Designing a minibinder against a RelE/ParE family toxin

The starting design is a 91-residue minibinder that lays a loop, a short strand and two helices against its target, a type II toxin-antitoxin system RelE/ParE family toxin from Dysgonomas. All structures and binding outcomes here are computed predictions, not laboratory measurements.

Target sequence: MKVVYHRNVAEYLNELVDILYDKEYFGFKEFAYDYVDWIFEQIELSIHRKVKKQAPRHFEKYSQGLSYVVYKRNSNTSWYVFFLKQEDTYLIFYIGNNHNCAQYF

Starting binder sequence: MTVAEIAGVSEEEFDTVLRIIQIIAEAEGKPPPTRETAEEALRGYPEFIDTRSPRKALRLRREAFERSGIPRSERTRFNRLLIRIFIGLMQ

Predicted complex (target, then binder):
């Protein structure tokens, strides 16, 4: 099983560290890196085992026919991962949290 | 064929990022990339990226900014280019 990211997703996840770090007033950058690394790890370890759902029409702007899975981080935050599966490869087209995505479901 | 044509950045911005990448390569005991190698990494920057490259780029970018002395307020300006070159070099 192989996971690849659209370049926009890869760049977003790398930039997310800075977004999270700016929210951490005390400079706990280790938490920001651990947070983003958790996202990568969840996808790589488990996307093949998760129940897949059809993405709402809104997300067709990233690609046609996307599936999605949800990773719950805590009671207030879930991460939605939108992908296509081609053979044994998962192509990740978009990632967003519930604050970015929930209105379109 | 200029850096501006490849990545939409100034020559000064590219030169700054190149210096950062070279500092990291030297710190890891690796030959510093040439300007040509970094330009080729941008030209060949793929649409889909293996999961190992973004995770390693995350660590290298952290180290790069720490070693470069670039103020935190200036780092956003260089993030996108630095990420692209690091990922492109690993592809």
């Amino acid at each position: 099983m192989k996971v690849v990211y659209h370049r926009n997703v890869a760049e977003y996840l790398n930039e997310l560290v800075d977004i999270l770090y700016d929210k951490e007033y005390f400079g706990f950058k280790e938490f920001a890196y651990d947070y983003v690394d958790w996202i990568f790890e969840q996808i790589e370890l488990s996307i093949h085992r998760k129940v897949k759902k059809q993405a709402p029409r809104h997300f067709e702007k990233y690609s046609q026919g996307l599936s999605y899975v949800v990773y719950k981080r805590n009671s207030n935050t879930s991460w939605y991962v939108f992908f296509l599966k081609q053979e044994d490869t998962y192509l990740i087209f978009y990632i967003g949290n519930n604050h970015n995505c929930a209105q379109y479901f | 064929m200029t850096v501006a044509e490849i990545a939409g950045v100034s020559e000064e911005e590219f030169d700054t990022v190149l210096r950062i990448i070279q500092i990291i390569a030297e710190a890891e005991g690796k030959p510093p990339p040439t300007r040509e190698t970094a330009e080729e990494a941008l030209r060949g920057y793929p649409e889909f990226i293996d999961t190992r490259s973004p995770r390693k780029a995350l660590r290298l970018r952290r180290e790069a900014f720490e070693r470069s002395g670039i103020p935190r307020s200036e780092r956003t300006r260089f993030n996108r280019l630095l990420i692209r070159i690091f990922i492109g070099l690993m592809q």

The binder's loop, Y45 to E47, hydrogen bonds to target R7. In the strand that follows, I49 pairs backbones with target Y5, while F48 rests on target V4, H6, L91 and F93. The binder's fourth helix sets P54 and L58 against a largely hydrophobic patch that includes target V17, Y33, V36 and F40. Arginines along its fourth and fifth helices meet the target's acidic E11, E15, D18, D22, D37 and E44. Each design below edits the incumbent, the best binder so far.

1. What happens with R to F at position 55 and R to Y at position 84? The pair is expected to reduce affinity. On the fourth helix, F55 reaches target V17 and V36 but gives up salt bridges to D37 and E44. On the fifth, Y84 replaces a salt bridge to target E11 with a hydrogen bond. The binder shifts, and the added packing apparently fails to repay the lost charge pairing.

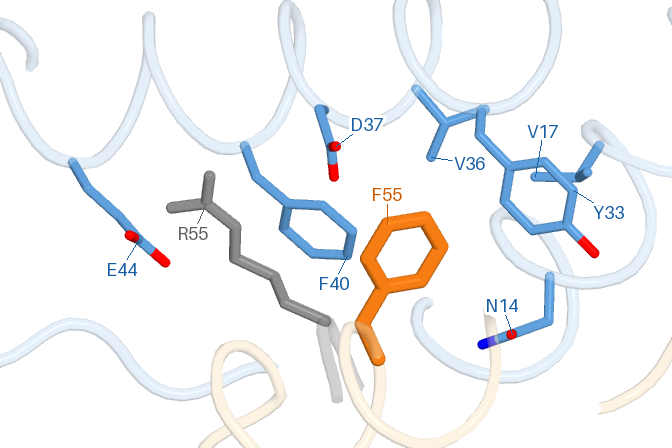
R to F at position 55, with the old side chain gray, the new one orange, and target residues including V17, D37, F40 and E44 blue. Here and below, any dashes link polar atoms that lie close in one sampled model; a bond that most other predictions lack is treated as absent in the text.

2. How about I to L at position 49, L to E at position 58 and E to R at position 66? This design is predicted to diminish binding. L49 keeps the strand's contacts, but E58 loses target N14 and V36, and R66 drops the salt bridge to target K29. Putting a carboxylate on the hydrophobic patch is one plausible cost.

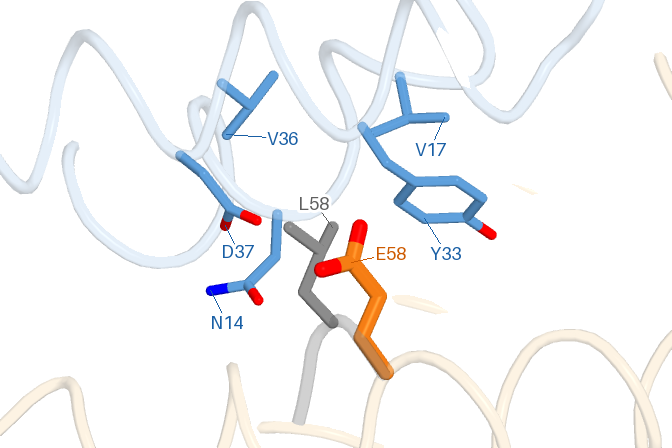
L to E at position 58, beside target N14, V17, Y33 and V36.

3. What comes of E to D at position 47, R to Y at position 55 and R to Q at position 61? Reduced affinity is expected. In the loop, D47 gains a salt bridge to target R7. However, neutral Y55 and Q61 cannot reproduce the arginines' bridges to target D37, E44 and D18, which may outweigh that gain.

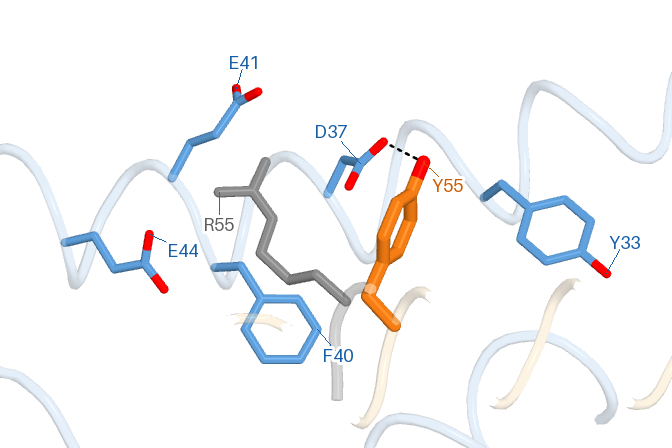
R to Y at position 55, with target D37, F40, E41 and E44.

4. What does Y to E at position 45 do alone? It is predicted to diminish binding. The loop's tyrosine hydrogen bonds to target R7 and E11. Glutamate still touches R7, but loses both bonds and brings a negative charge close to E11, so repulsion probably adds to the loss.

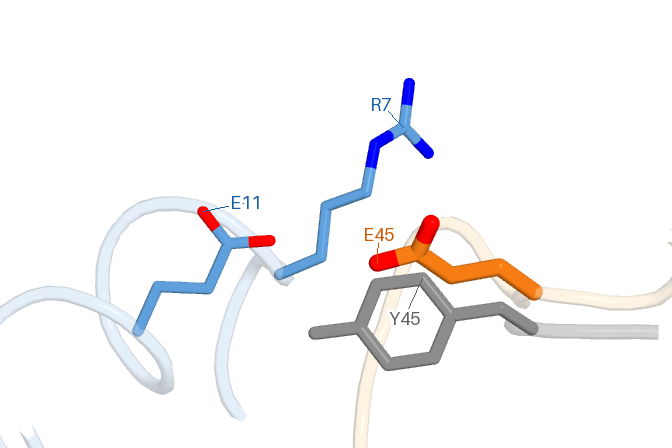
Y to E at position 45, near target R7 and E11.

5. What follows from I to M at position 49 and R to D at position 84? These edits are expected to reduce affinity sharply. The binder can no longer be placed reliably, so its new contacts are unknown. Aspartate could repel target E11, the arginine's former partner, and flexible methionine may support the strand less well than isoleucine.

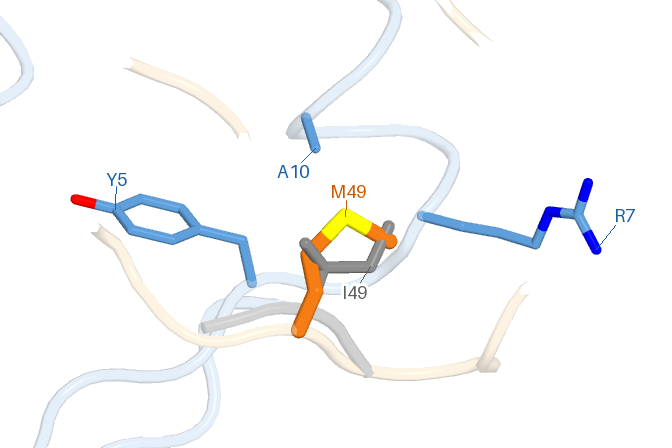
I to M at position 49, with target Y5, R7 and A10.

6. How do I to V at position 49, R to K at position 80 and R to L at position 84 fare? They are predicted to diminish binding. The smaller V49 stays paired with target Y5 but no longer leans on R7. K80 and L84 leave the fifth helix without its salt bridges to target E11 and E15, and binder Y45 also lets go of E11. Any of these losses could contribute.

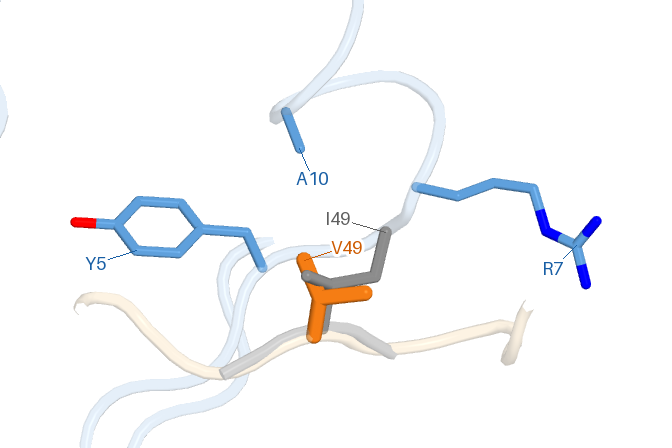
I to V at position 49, beside target Y5, R7 and A10.

7. What about P to K at position 46, T to R at position 51 and R to K at position 61? Greatly diminished binding is predicted, with no dependable arrangement of the complex. In the incumbent, these positions hydrogen bond to target R7, to V3 and E44, and to N14, respectively. With the loop and fourth helix altered together, the cause remains open.

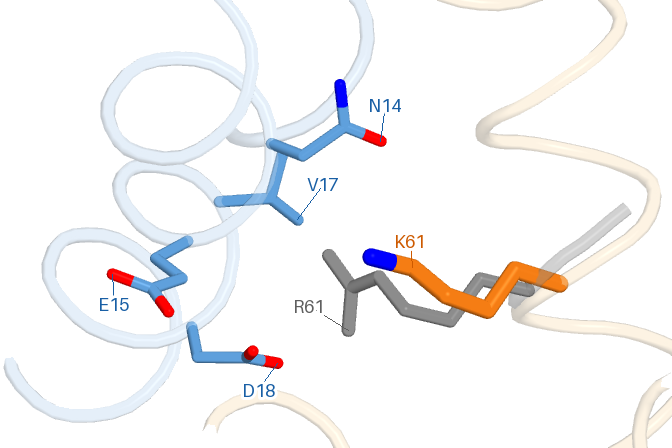
R to K at position 61, laid onto the incumbent's pose near target N14, E15, V17 and D18.

8. And I to M at position 49 with T to R at position 51? This combination is expected to reduce affinity severely, and the binder's placement is again uncertain. Arginine may be too bulky where threonine nestles against target Y5 and E44. Each edit has appeared in another steep decline, but neither is tested alone.

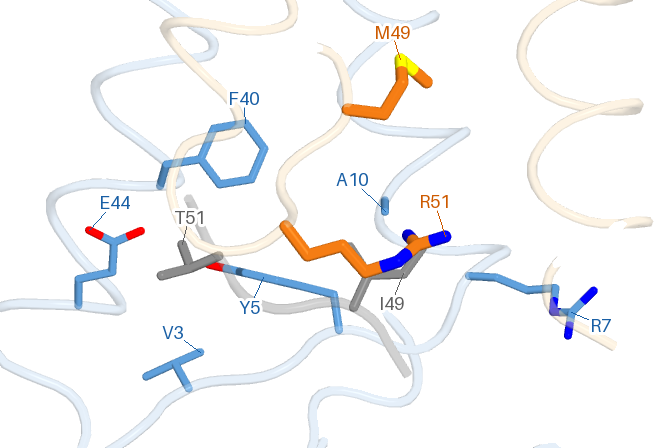
T to R at position 51 and I to M at position 49, overlaid on the incumbent's pose with target V3, Y5, R7 and E44.

9. Where do E to R at position 47 and R to F at position 62 lead? Predicted binding is about the same, and the starting design remains the incumbent. R47 loses packing against target H6 but keeps the backbone bond to R7, which needs no particular side chain. F62 exchanges target Y33 for Y21, perhaps an even trade.

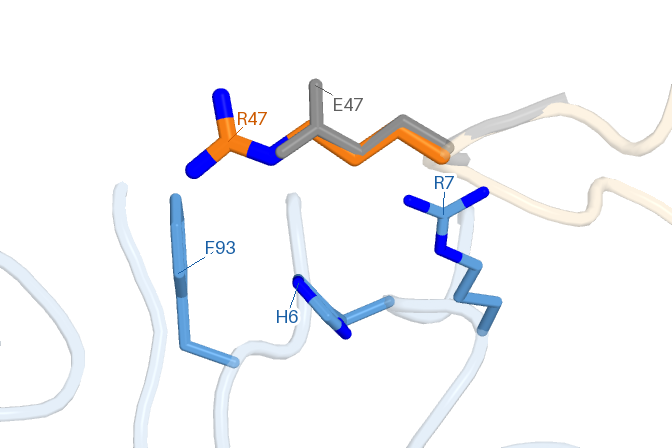
E to R at position 47, with target H6, R7 and F93.

10. What is the effect of R to E at position 52? The edit is predicted to boost binding, and this design becomes the incumbent. Neither side chain, early in the fourth helix, makes lasting contact with the target. Binder R55 gains a salt bridge to target E41, while binder T51 loses its backbone bond to target V3. The benefit seems indirect, possibly through the positioning of R55.

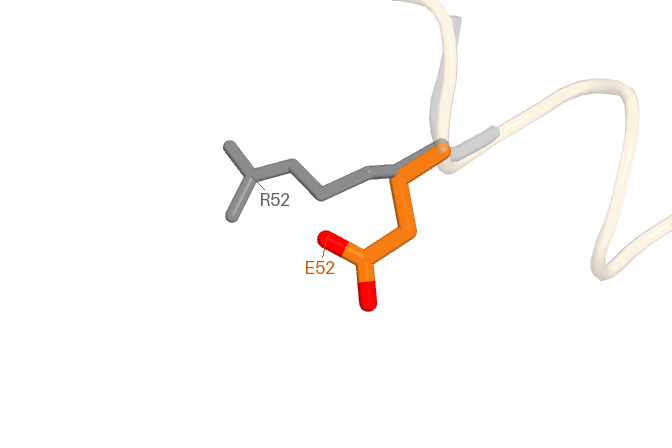
R to E at position 52, with no target residue close enough to draw.

11. What results from T to S at position 51, F to Y at position 65 and R to K at position 80? Together they are expected to enhance affinity, and all three carry forward. S51 restores the backbone bond to target V3, though it loses contact with Y5 and the hydrogen bond to E44. Y65 stays off the interface, and K80 touches target E11 without the former salt bridges. Binder R61 also engages target N14 more fully. No single edit can take the credit.

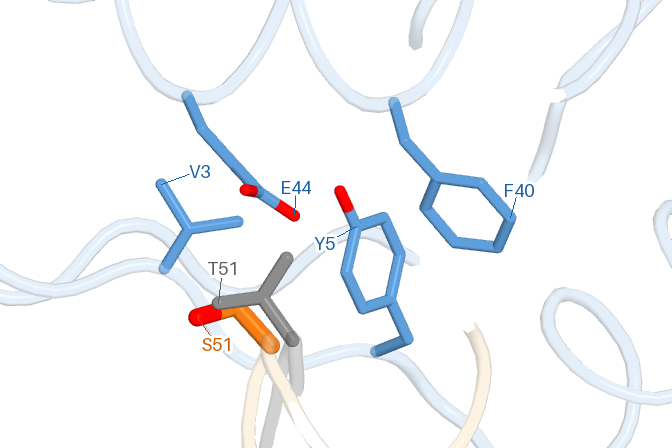
T to S at position 51, among target V3, Y5, F40 and E44.

12. How does F to Y at position 48 play out? Expected affinity is essentially unchanged, so the incumbent stays. The strand's new ring loses target V4 but still covers H6, L91 and F93, suggesting that this surface tolerates a hydroxyl without rewarding it.

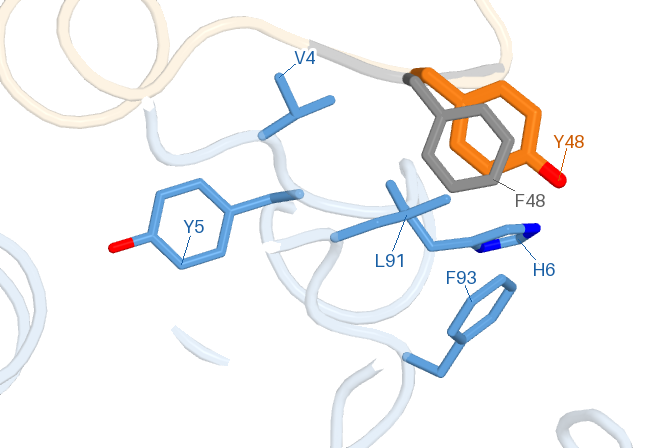
F to Y at position 48, with target V4, H6, L91 and F93.

13. What about F to M at position 48? Predicted binding holds level, and the edit is not kept. Methionine reaches all of phenylalanine's partners and adds target Y5. An aromatic ring therefore appears unnecessary here.

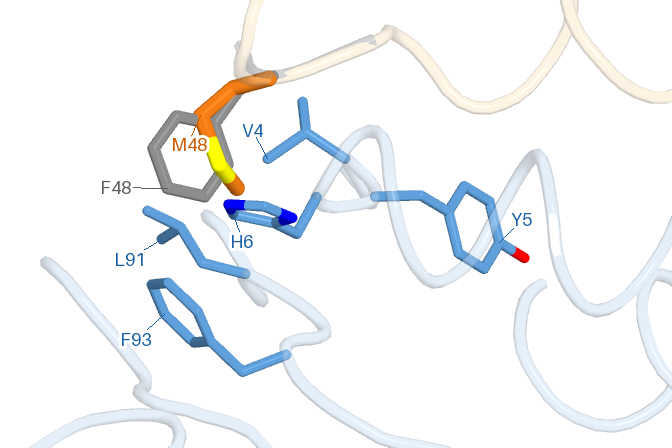
F to M at position 48, beside target V4, Y5, H6, L91 and F93.

14. What do F to V at position 48 and R to Y at position 72 bring? Little change in affinity is expected, leaving the incumbent in place. Valine retains only target V4 and L91. On the fifth helix, Y72 stays against target Y21 but has no salt bridge to D22. Both positions seem fairly forgiving.

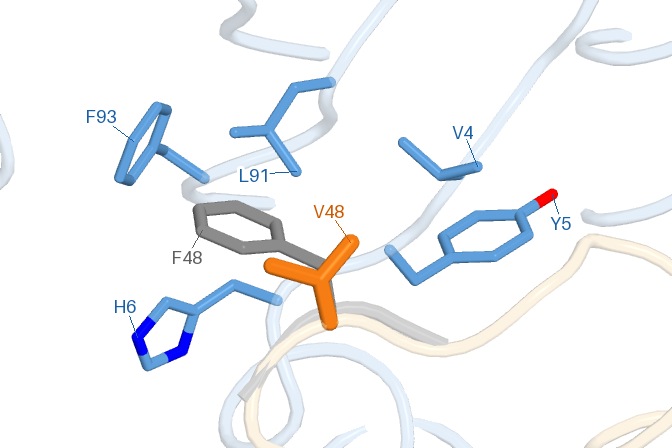
F to V at position 48, with target V4, H6, L91 and F93.

15. How does a design with E to D at position 13 and P to A at position 54 compare? It is predicted to boost binding and takes over as incumbent. Position 13, in the second helix, has no steady target partner before or after. A54 keeps target F40 but loses A10, while binder S51 gains a hydrogen bond to target E44. Alanine may let the fourth helix settle differently, though its effect is not isolated.

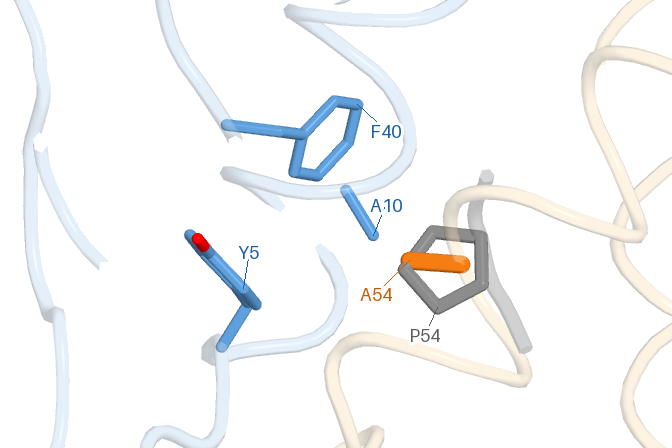
P to A at position 54, near target Y5, A10 and F40.

16. What happens with D to F at position 50 and S to A at position 51? Affinity is expected to stay much the same, and neither edit is adopted. F50 rests on target V4, which aspartate only grazes. A51 loses the hydrogen bond to target E44 but keeps the backbone bond to V3 and adds packing against V3 and Y5. These changes may cancel out.

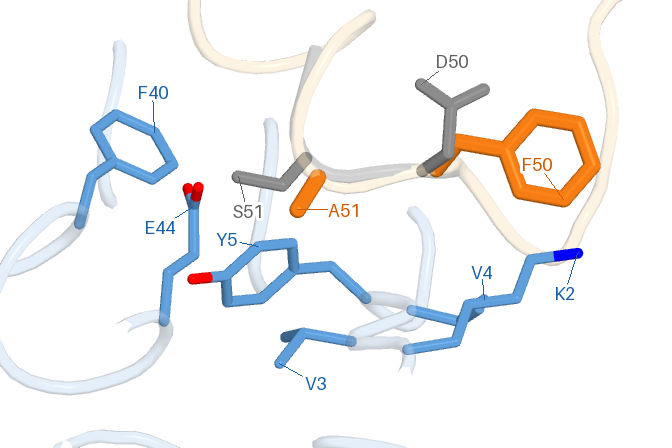
S to A at position 51 and D to F at position 50, with target V3, V4, Y5 and E44.

17. And D to N at position 50? Predicted binding is comparable, so the incumbent stands. Like aspartate, asparagine merely brushes target V3 and V4, which may be why removing this strand residue's charge matters little.

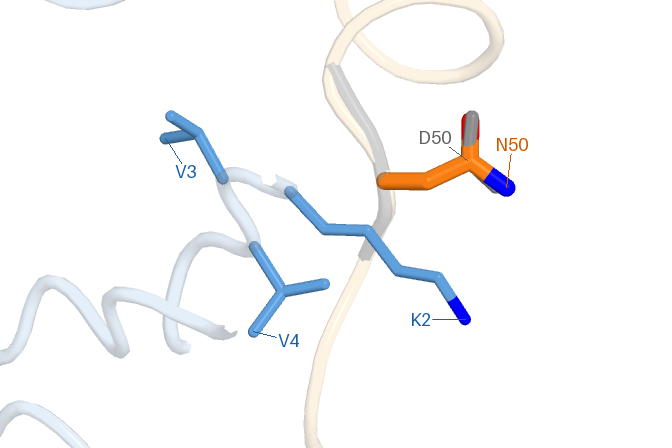
D to N at position 50, beside target K2, V3 and V4.

18. What comes of P to W at position 46, F to E at position 48 and I to H at position 83? The set is expected to reduce affinity. W46 and H83 both add contact with target A10, while E48 keeps only target V4 and L91. Valine is tolerated with those same partners, so glutamate's charge is a likelier problem than its reach. Binder Y45 also loses its hydrogen bonds to target R7 and E11, another possible cause.

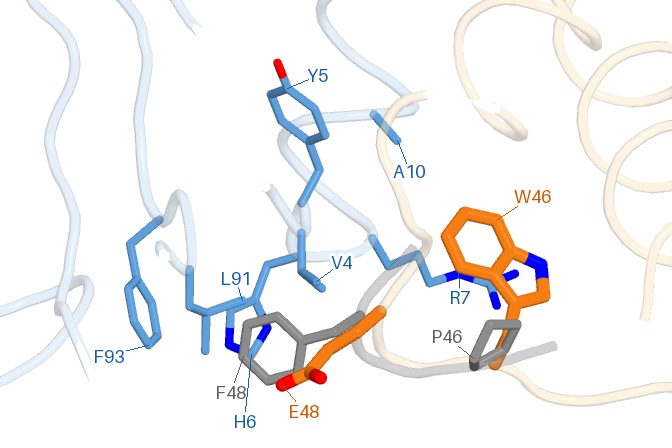
F to E at position 48 and P to W at position 46, with target V4, R7, A10 and L91.

The best overall is design 15, which is predicted to boost binding greatly over the start. It carries E to D at position 13, T to S at position 51, R to E at position 52, P to A at position 54, F to Y at position 65 and R to K at position 80.

Final binder sequence: MTVAEIAGVSEEDFDTVLRIIQIIAEAEGKPPPTRETAEEALRGYPEFIDSESARKALRLRREAYERSGIPRSERTRFNKLLIRIFIGLMQ

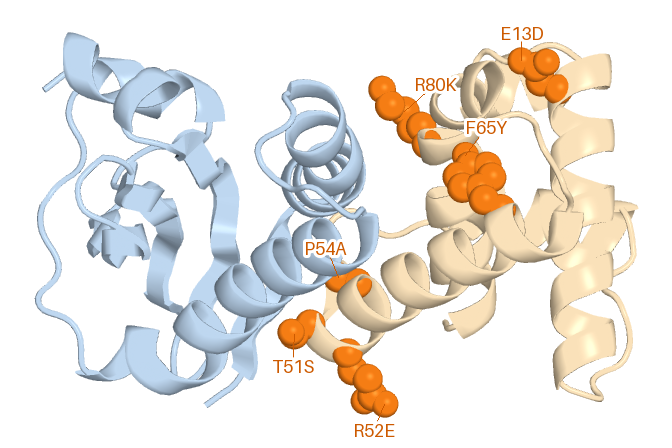
The whole final complex, with the target pale blue, the binder pale orange and side chains that differ from the start as orange spheres.

Against this target, the predictions favor a binder whose backbone pairs with target V3, Y5 and R7 through positions 51, 49 and 47. Along that stretch they prefer tyrosine at 45, an uncharged, largely hydrophobic side chain at 48, and something small at 51. Isoleucine is the safest choice at 49, although its replacements all come with other edits.

On the helices, the predictions favor leucine at 58 for the hydrophobic patch and arginines at 55, 61 and 84 for the target's acids, again on evidence from combined edits. Glutamate at 52 helps without directly contacting the target, while alanine at 54 and lysine at 80 belong to favorable combinations. The predictions argue against an acid at 45 and, less directly, against acids at 48, 58 or 84 and a bulky arginine at 51.